# Side chains at the interface of a minibinder and an Smr domain-containing protein

The target was an Smr domain-containing protein from Mesangiospermae, possibly a single domain of it.

Target sequence: MSCIFDSLILLVGMLMERCTWQARQAYLIGNKALAKELSIKGQAYNSQMKAAHEKAREAIYRQRNPGSLQRGSDRLIDLHGLHVSEAIHILKVELGSLRGMARASGERMQVMVCVGTGHHTKGSRTARLPIAVEQFLLDEGLHYTQPQPGLLRVAVY

Starting binder sequence: SKRKLRRAQRKIRRHTRFIKDNPVSPVGIVNATKEVRRIVQDLMNDPDVSDDDVTKLFDTAYDFLNTVLAKL

All structures and binding effects here were computed, not measured, and may be mistaken.

## The binder's third helix, facing target Leu15 and Tyr45

The first trial combined p.Phe58Trp and p.Ala61Phe in the binder's third helix. Phe58 had rested against the target's Leu15, Arg18 and Tyr45, with a backbone hydrogen bond to Tyr45, and Ala61 had also touched Leu15. The variant was inferior by the score, so the starting design remained the running best. No reliable pose emerged. Two enlarged side chains may have crowded the same patch, but neither could be blamed alone.

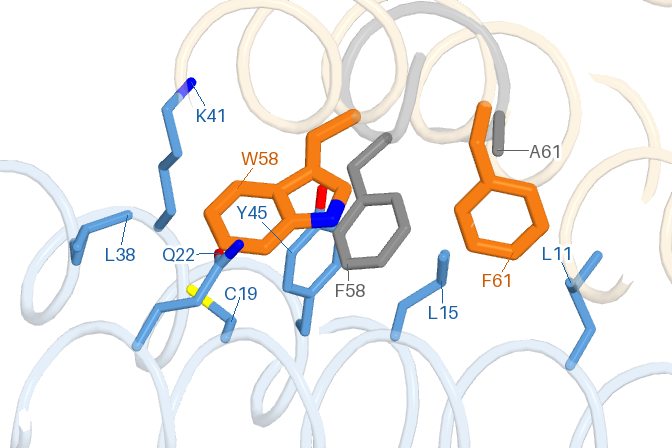
The p.Phe58Trp and p.Ala61Phe variant is laid onto the earlier pose near target Leu15 and Tyr45, with old side chains gray, new ones orange and target residues blue. The close-ups each come from a single predicted structure, whose polar contacts are dashed; the description keeps to bonds found in a majority of the models.

Trial 2 made p.Phe58Thr, replacing the ring beside the target's Leu15, Arg18 and Tyr45 with a small polar side chain. The modelled interaction got stronger, and this variant became the running best. Thr58 kept Leu15 and Arg18 but lost Tyr45. The pose shifted, bringing binder Asp51 against target Trp21 and binder Val54 against target Arg18. The benefit may have come from this repositioning more than from threonine itself.

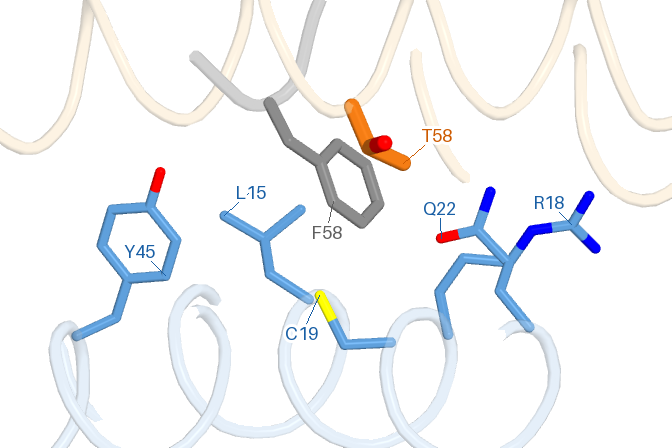
The p.Phe58Thr mutation is shown with target Leu15, Arg18 and Tyr45.

Trial 3 introduced p.Tyr62Leu one helical turn along. In the shifted pose, Tyr62 had touched the target's Leu15, Cys19, Lys41 and Tyr45 and hydrogen-bonded to the Leu15 backbone. The mutation was predicted to destabilize the complex and was dropped. Leu62 reached only target Met49. Lacking both the ring and the hydroxyl, leucine apparently could not fill tyrosine's role in this pose.

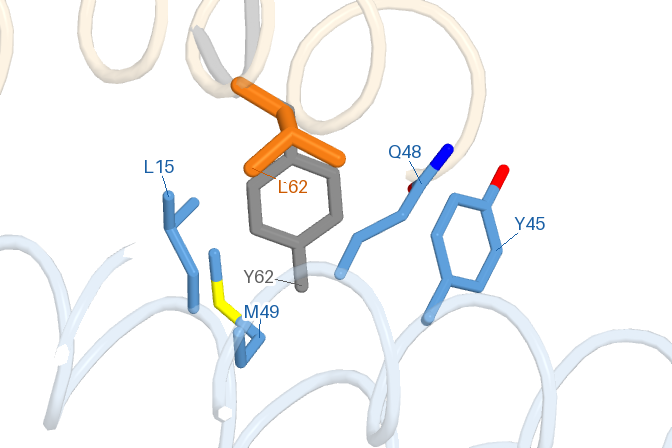
The old binder is laid onto the new pose for p.Tyr62Leu, near target Leu15, Tyr45 and Met49.

In trial 4, p.Leu65Ile altered a third-helix residue that had leaned on the target's Val12 and Tyr45. The variant was expected to be a stronger binder and became the running best, carrying Thr58 and Ile65. Ile65 met the target's Leu8, Leu11, Val12 and Gln48, while binder Thr58 gained a hydrogen bond to target Tyr45. Isoleucine branches closer to the backbone than leucine, a shape that probably suited this largely aliphatic patch.

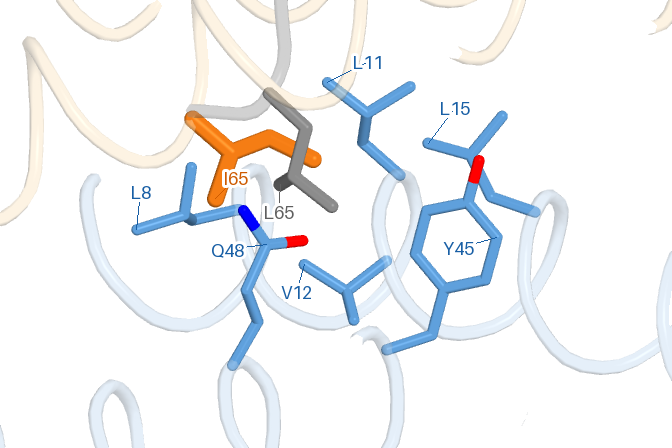
Target Leu8, Leu11, Val12 and Gln48 appear around p.Leu65Ile.

## Around target Arg18 and Leu15

Trial 5 applied p.Val54Ala early in the third helix, where valine had lain against the target's Arg18. The modelled interaction got weaker, and Val54 stayed. Alanine only grazed Arg18, and binder Thr55 lost its hydrogen bond to that residue. Arginine has a nonpolar stem below its charged tip, and a lone methyl group was probably too short to support it.

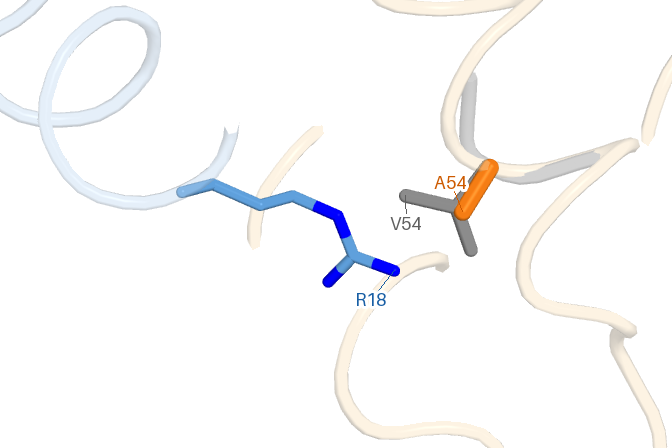
The p.Val54Ala mutation is shown beside target Arg18.

Trial 6 tested p.Ala61Leu, where the binder's methyl group had touched target Leu15. By the score, this variant was far inferior to the running best. Leu61 still touched Leu15, but binder Thr58 lost both its contact with that residue and its hydrogen bond to target Tyr45. The added bulk likely displaced its neighbors, which would also fit the first trial's result with phenylalanine here.

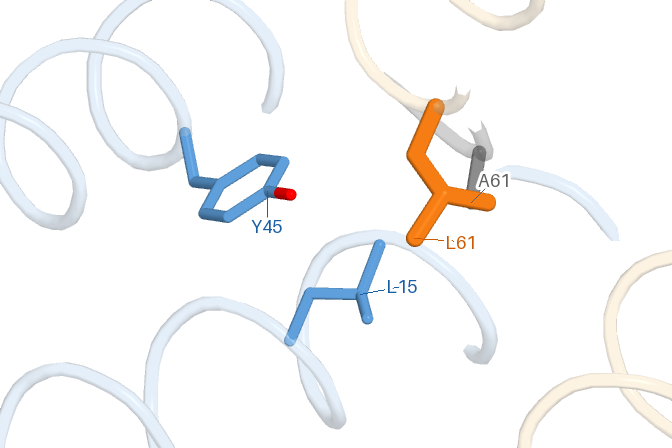
Target Leu15 and Tyr45 are drawn with p.Ala61Leu.

## The target's N-terminal helix and the region around Gln48

Trial 7 paired p.Thr33Ile, in the binder's second helix, with p.Tyr62Asn. Thr33 had contacted the target's Ser7, Leu8 and Leu11. Tyr62 by now lay along target Ala44, Tyr45 and Gln48, with a backbone hydrogen bond to Gln48. The pair was predicted to destabilize the complex and was set aside. Ile33 kept the same partners, while Asn62 touched Tyr45 and hydrogen-bonded to Gln48 but lost Ala44. Binder Ala61 also left target Leu15. Looser packing was a plausible cause, though it could not be assigned to either mutation.

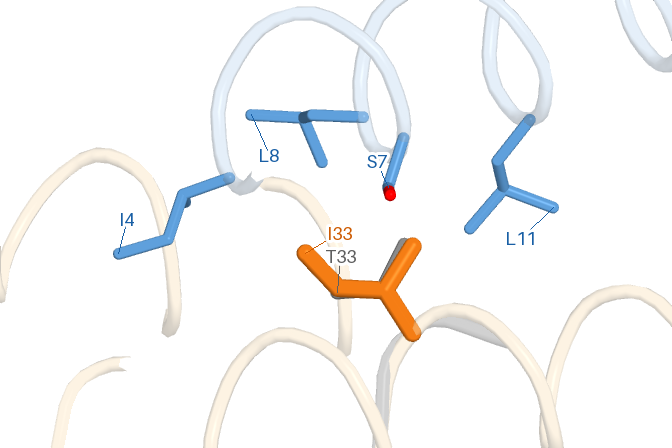
The p.Thr33Ile mutation appears with target Ser7, Leu8 and Leu11.

Trial 8 placed p.Leu69Trp near the end of the third helix, where leucine had met the target's Leu8, Ala51 and Ala52. The variant was expected to be a weaker binder than the running best. Trp69 kept those partners and added target Phe5 and Lys55, but hydrogen bonds from binder Thr58 to target Tyr45 and from binder Tyr62 to target Gln48 disappeared. Accommodating the large ring may have compromised the fit farther along the helix.

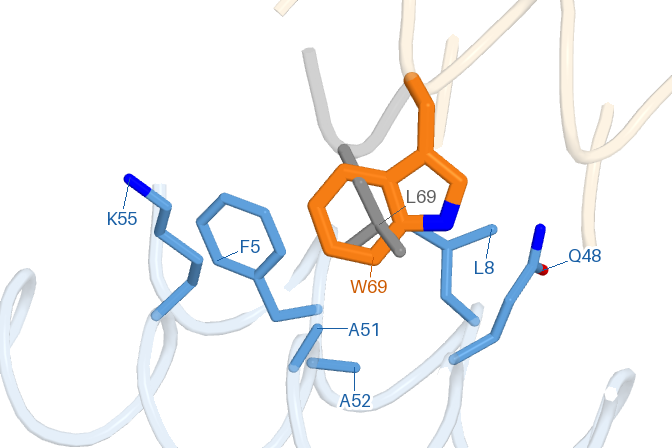
Target Phe5, Leu8, Ala51, Ala52 and Lys55 are shown around p.Leu69Trp.

Trial 9 made two binder threonines nonpolar through p.Thr33Leu and p.Thr58Val. Thr33 had touched target Ser7, Leu8 and Leu11, while Thr58 had touched target Leu15 and hydrogen-bonded to Tyr45. The modelled interaction weakened, and both threonines stayed. Leu33 traded Leu11 for target Ile4. Val58 lay against Leu15 and Tyr45, keeping the backbone hydrogen bond but not the side-chain one. Either the missing hydroxyl or the altered packing might have been responsible.

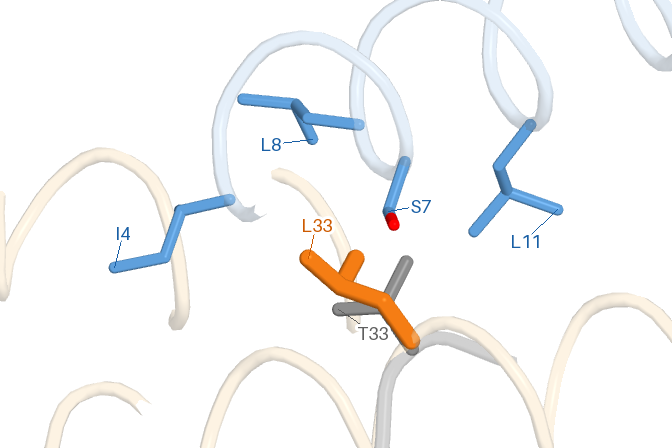
The p.Thr33Leu mutation is drawn with target Ile4, Ser7, Leu8 and Leu11.

In trial 10, p.Val30Leu lengthened a second-helix side chain that had touched the target's Cys3 and Ile4. The score was essentially unchanged, and the running best kept valine. Leu30 had the same partners, although a few other second-helix contacts were lost. This edge of the interface seemed to accept either aliphatic residue.

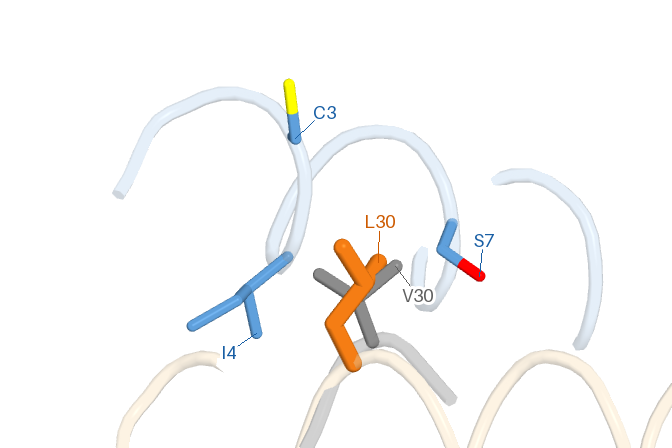
Target Cys3, Ile4 and Ser7 appear beside p.Val30Leu.

## Along the face of the binder's third helix

Trial 11 used p.Tyr62Gly to remove the ring that had lain along the target's Ala44, Tyr45 and Gln48. Predicted binding stayed about the same, and tyrosine was retained. Gly62 lost the packing but preserved the backbone hydrogen bond to Gln48, which binder Leu69 now also touched. The tyrosine side chain therefore seemed to contribute little net benefit in this version of the complex.

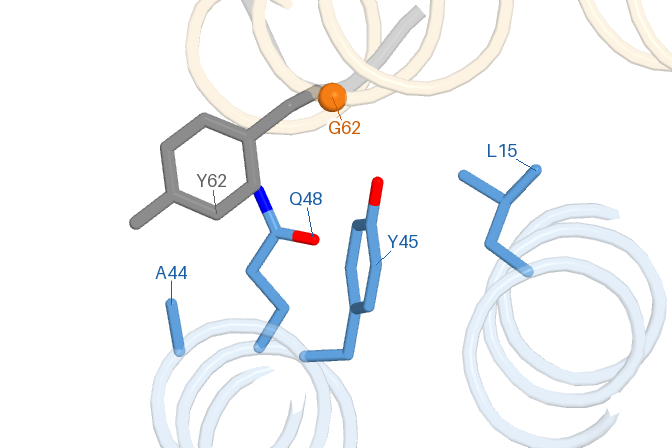
The p.Tyr62Gly mutation is shown with target Ala44, Tyr45 and Gln48.

Trial 12 made p.Ile65Pro, where isoleucine had nestled among the target's Leu8, Leu11, Val12 and Gln48. The variant was inferior by the score and was discarded. Pro65 lost Leu11, and the hydrogen bond between binder Thr58 and target Tyr45 also went. Proline lacks the amide hydrogen that a helix needs, so local distortion probably added to the loss of packing.

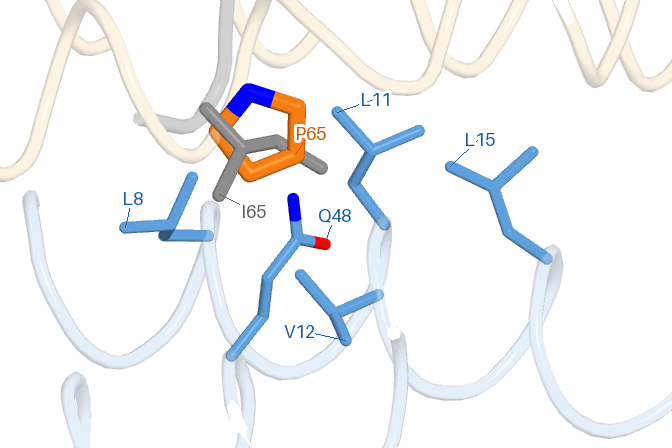
Target Leu8, Leu11, Val12 and Gln48 are drawn around p.Ile65Pro.

Trial 13 brought in p.Thr55Trp, replacing a binder threonine that had hydrogen-bonded to target Arg18. The mutation was predicted to destabilize the complex greatly and was not kept. Trp55 lay instead against the target's Glu37, Leu38 and Lys41, with a backbone hydrogen bond to Lys41. Binder Asp51 and Thr58 lost hydrogen bonds to target Arg18 and Tyr45, respectively. The bulky indole likely disrupted a polar network that its new contacts could not replace.

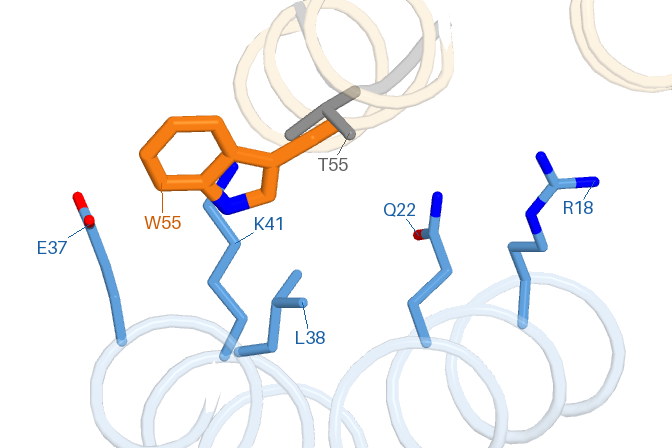
The p.Thr55Trp mutation appears with target Arg18, Glu37, Leu38 and Lys41.

In trial 14, p.Ile65Val trimmed one carbon from the side chain touching target Leu8, Leu11, Val12 and Gln48. A weaker binder was expected, so Ile65 remained. Val65 reached only Leu11 and Val12. Since valine shares isoleucine's branching and leucine shares its size, the position appeared to favor both features together.

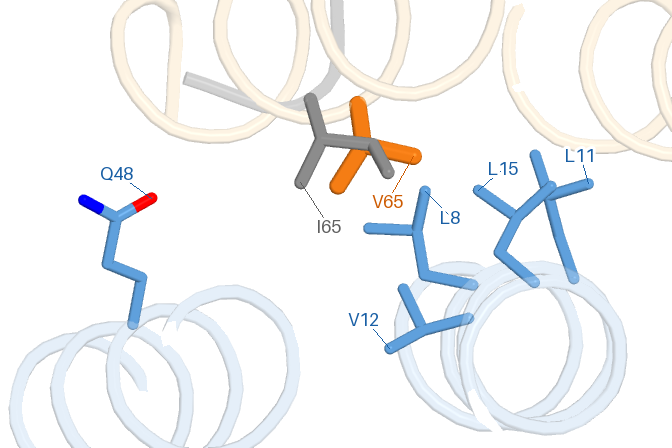
Target Leu8, Leu11, Val12 and Gln48 are shown with p.Ile65Val.

Trial 15 tested p.Val54Trp at the binder valine that had rested on target Arg18. The modelled interaction was about as strong as before, and the running best stood. Trp54 spread over the target's Leu15, Arg18 and Gln22 and hydrogen-bonded to Gln22, but binder Asp51 and Thr55 lost hydrogen bonds to Arg18. The gains and losses may have cancelled out.

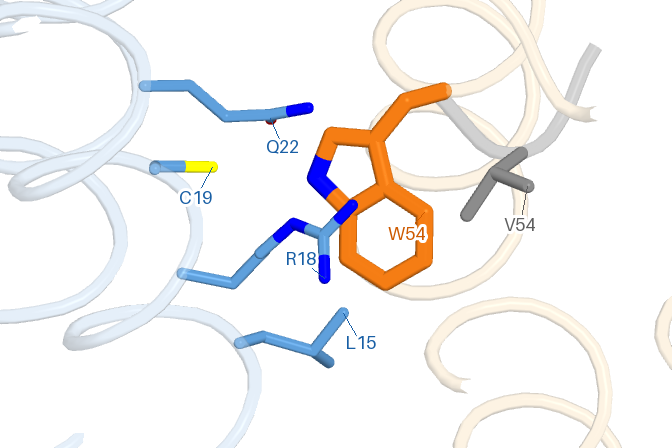
The p.Val54Trp mutation is drawn beside target Leu15, Arg18 and Gln22.

Trial 16 combined p.Thr58Phe, a return to the starting residue, with p.Tyr62Phe. Thr58 had touched target Leu15 and hydrogen-bonded to Tyr45, and Tyr62 had lain along target Ala44, Tyr45 and Gln48. Together the mutations were predicted to stabilize the complex, and both joined Ile65 in the running best.

Phe58 contacted the target's Leu15, Arg18, Cys19, Gln22, Leu38, Lys41 and Tyr45, a broader surface than it had covered at the start. Phe62 kept tyrosine's partners and added a backbone hydrogen bond to Tyr45. Removing Phe58 had helped in trial 2, so its value may have depended on the residues at binder positions 62 and 65. Neither mutation was tried alone on this background, which left their shares of the gain unknown.

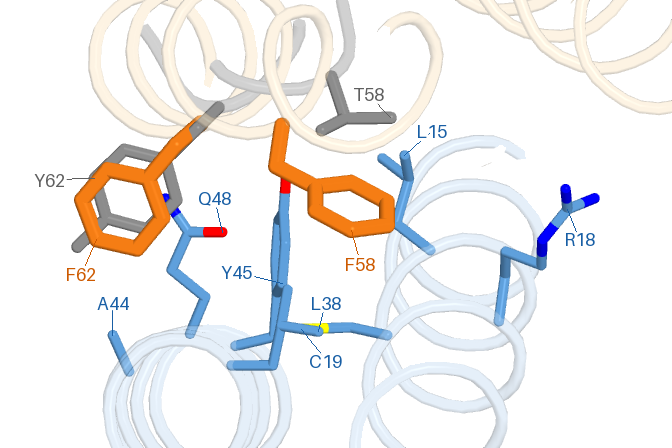
The p.Thr58Phe and p.Tyr62Phe mutations appear with target Leu15, Arg18, Leu38, Tyr45 and Gln48.

Trial 17 joined p.Phe62His with p.Leu69Val. Phe62 had covered target Ala44, Tyr45 and Gln48, while Leu69 had reached target Leu8, Gln48, Ala51, Ala52 and Lys55. The variant was expected to be a much weaker binder and was dropped. His62 hydrogen-bonded to Gln48 but lost Ala44, and Val69 retained only Lys55. A more polar ring and a shorter aliphatic chain probably thinned the hydrophobic contact, though their effects were not separated.

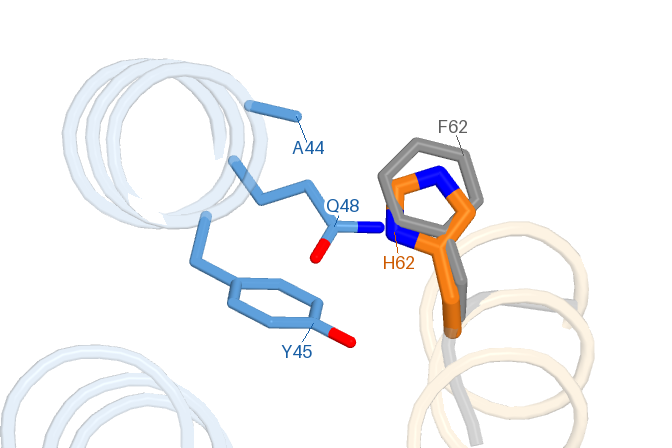
The old binder is laid onto the new pose for p.Phe62His, beside target Ala44, Tyr45 and Gln48.

## The binder's second helix and C-terminal loop

Trial 18 made p.Val40Phe in the second helix and p.Leu72Lys in the terminal loop. Val40 had touched the target's Met14 and Leu15, and Leu72 its Ile4 and Phe5. By the score, the variant was roughly level with the running best, and neither mutation was kept. Phe40 had the same partners as valine, whereas Lys72 only brushed target Met1. Binder Ile29 picked up target Ile4, perhaps offsetting the loss at the terminus.

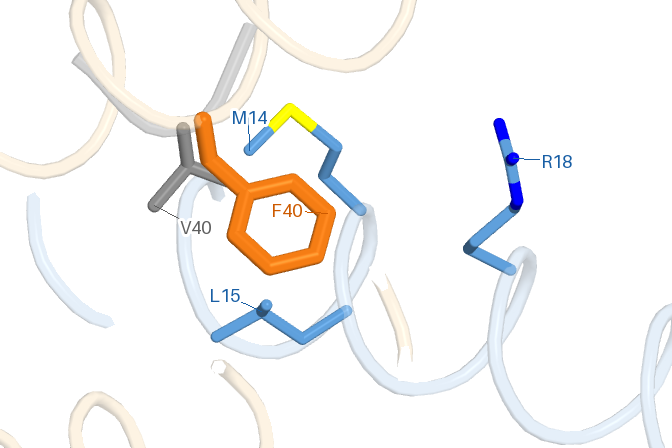
The old binder is laid onto the new pose for p.Val40Phe, near target Met14, Leu15 and Arg18.

## The whole interface

The best design overall came from trial 16. It was far superior to the start by the score, and its interface was predicted with confidence. With Phe58 restored, it differed from the start only by p.Tyr62Phe and p.Leu65Ile.

Final binder sequence: SKRKLRRAQRKIRRHTRFIKDNPVSPVGIVNATKEVRRIVQDLMNDPDVSDDDVTKLFDTAFDFINTVLAKL

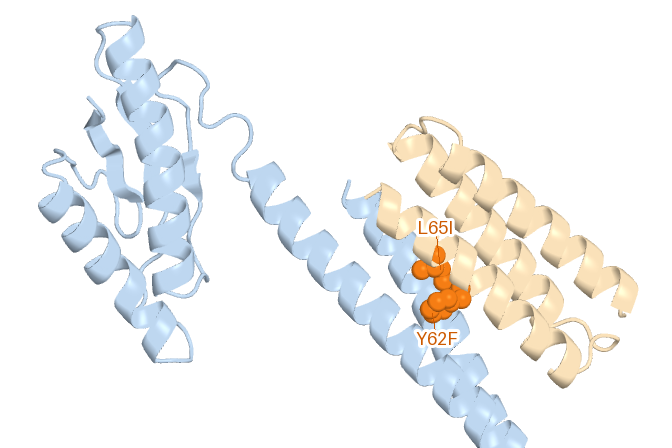
The final complex is shown with the target pale blue, the binder pale orange and the side chains that differ from the start as orange spheres.

The predictions favored a mostly hydrophobic face built from two binder helices. On the third helix, position 65 did best with isoleucine against target Leu8, Leu11 and Val12, ahead of leucine, valine and proline. Alongside it, phenylalanines at 58 and 62 were favored as a pair around target Tyr45, although threonine and glycine, respectively, had been accommodated in earlier backgrounds. Position 69 suited a medium-sized leucine, and position 54 called for more than alanine to reach target Arg18.

On the binder's second helix, Val30, Thr33, Val36, Arg37, Val40 and Met44 lined the target from Cys3 to Arg18, and no variant altered there came out ahead. Polar contacts bordered this core in the final model: binder Asp51 and Asp59, neither of them varied, formed salt bridges with target Arg18 and Lys41, and binder Thr55 hydrogen-bonded to target Gln22.

Above all, the predictions favored keeping binder positions 55 and 61 small. They also argued against tryptophan at 69 and against combining histidine at 62 with valine at 69. Larger side chains that gained local contacts while costing their neighbors hydrogen bonds brought no predicted benefit against this target.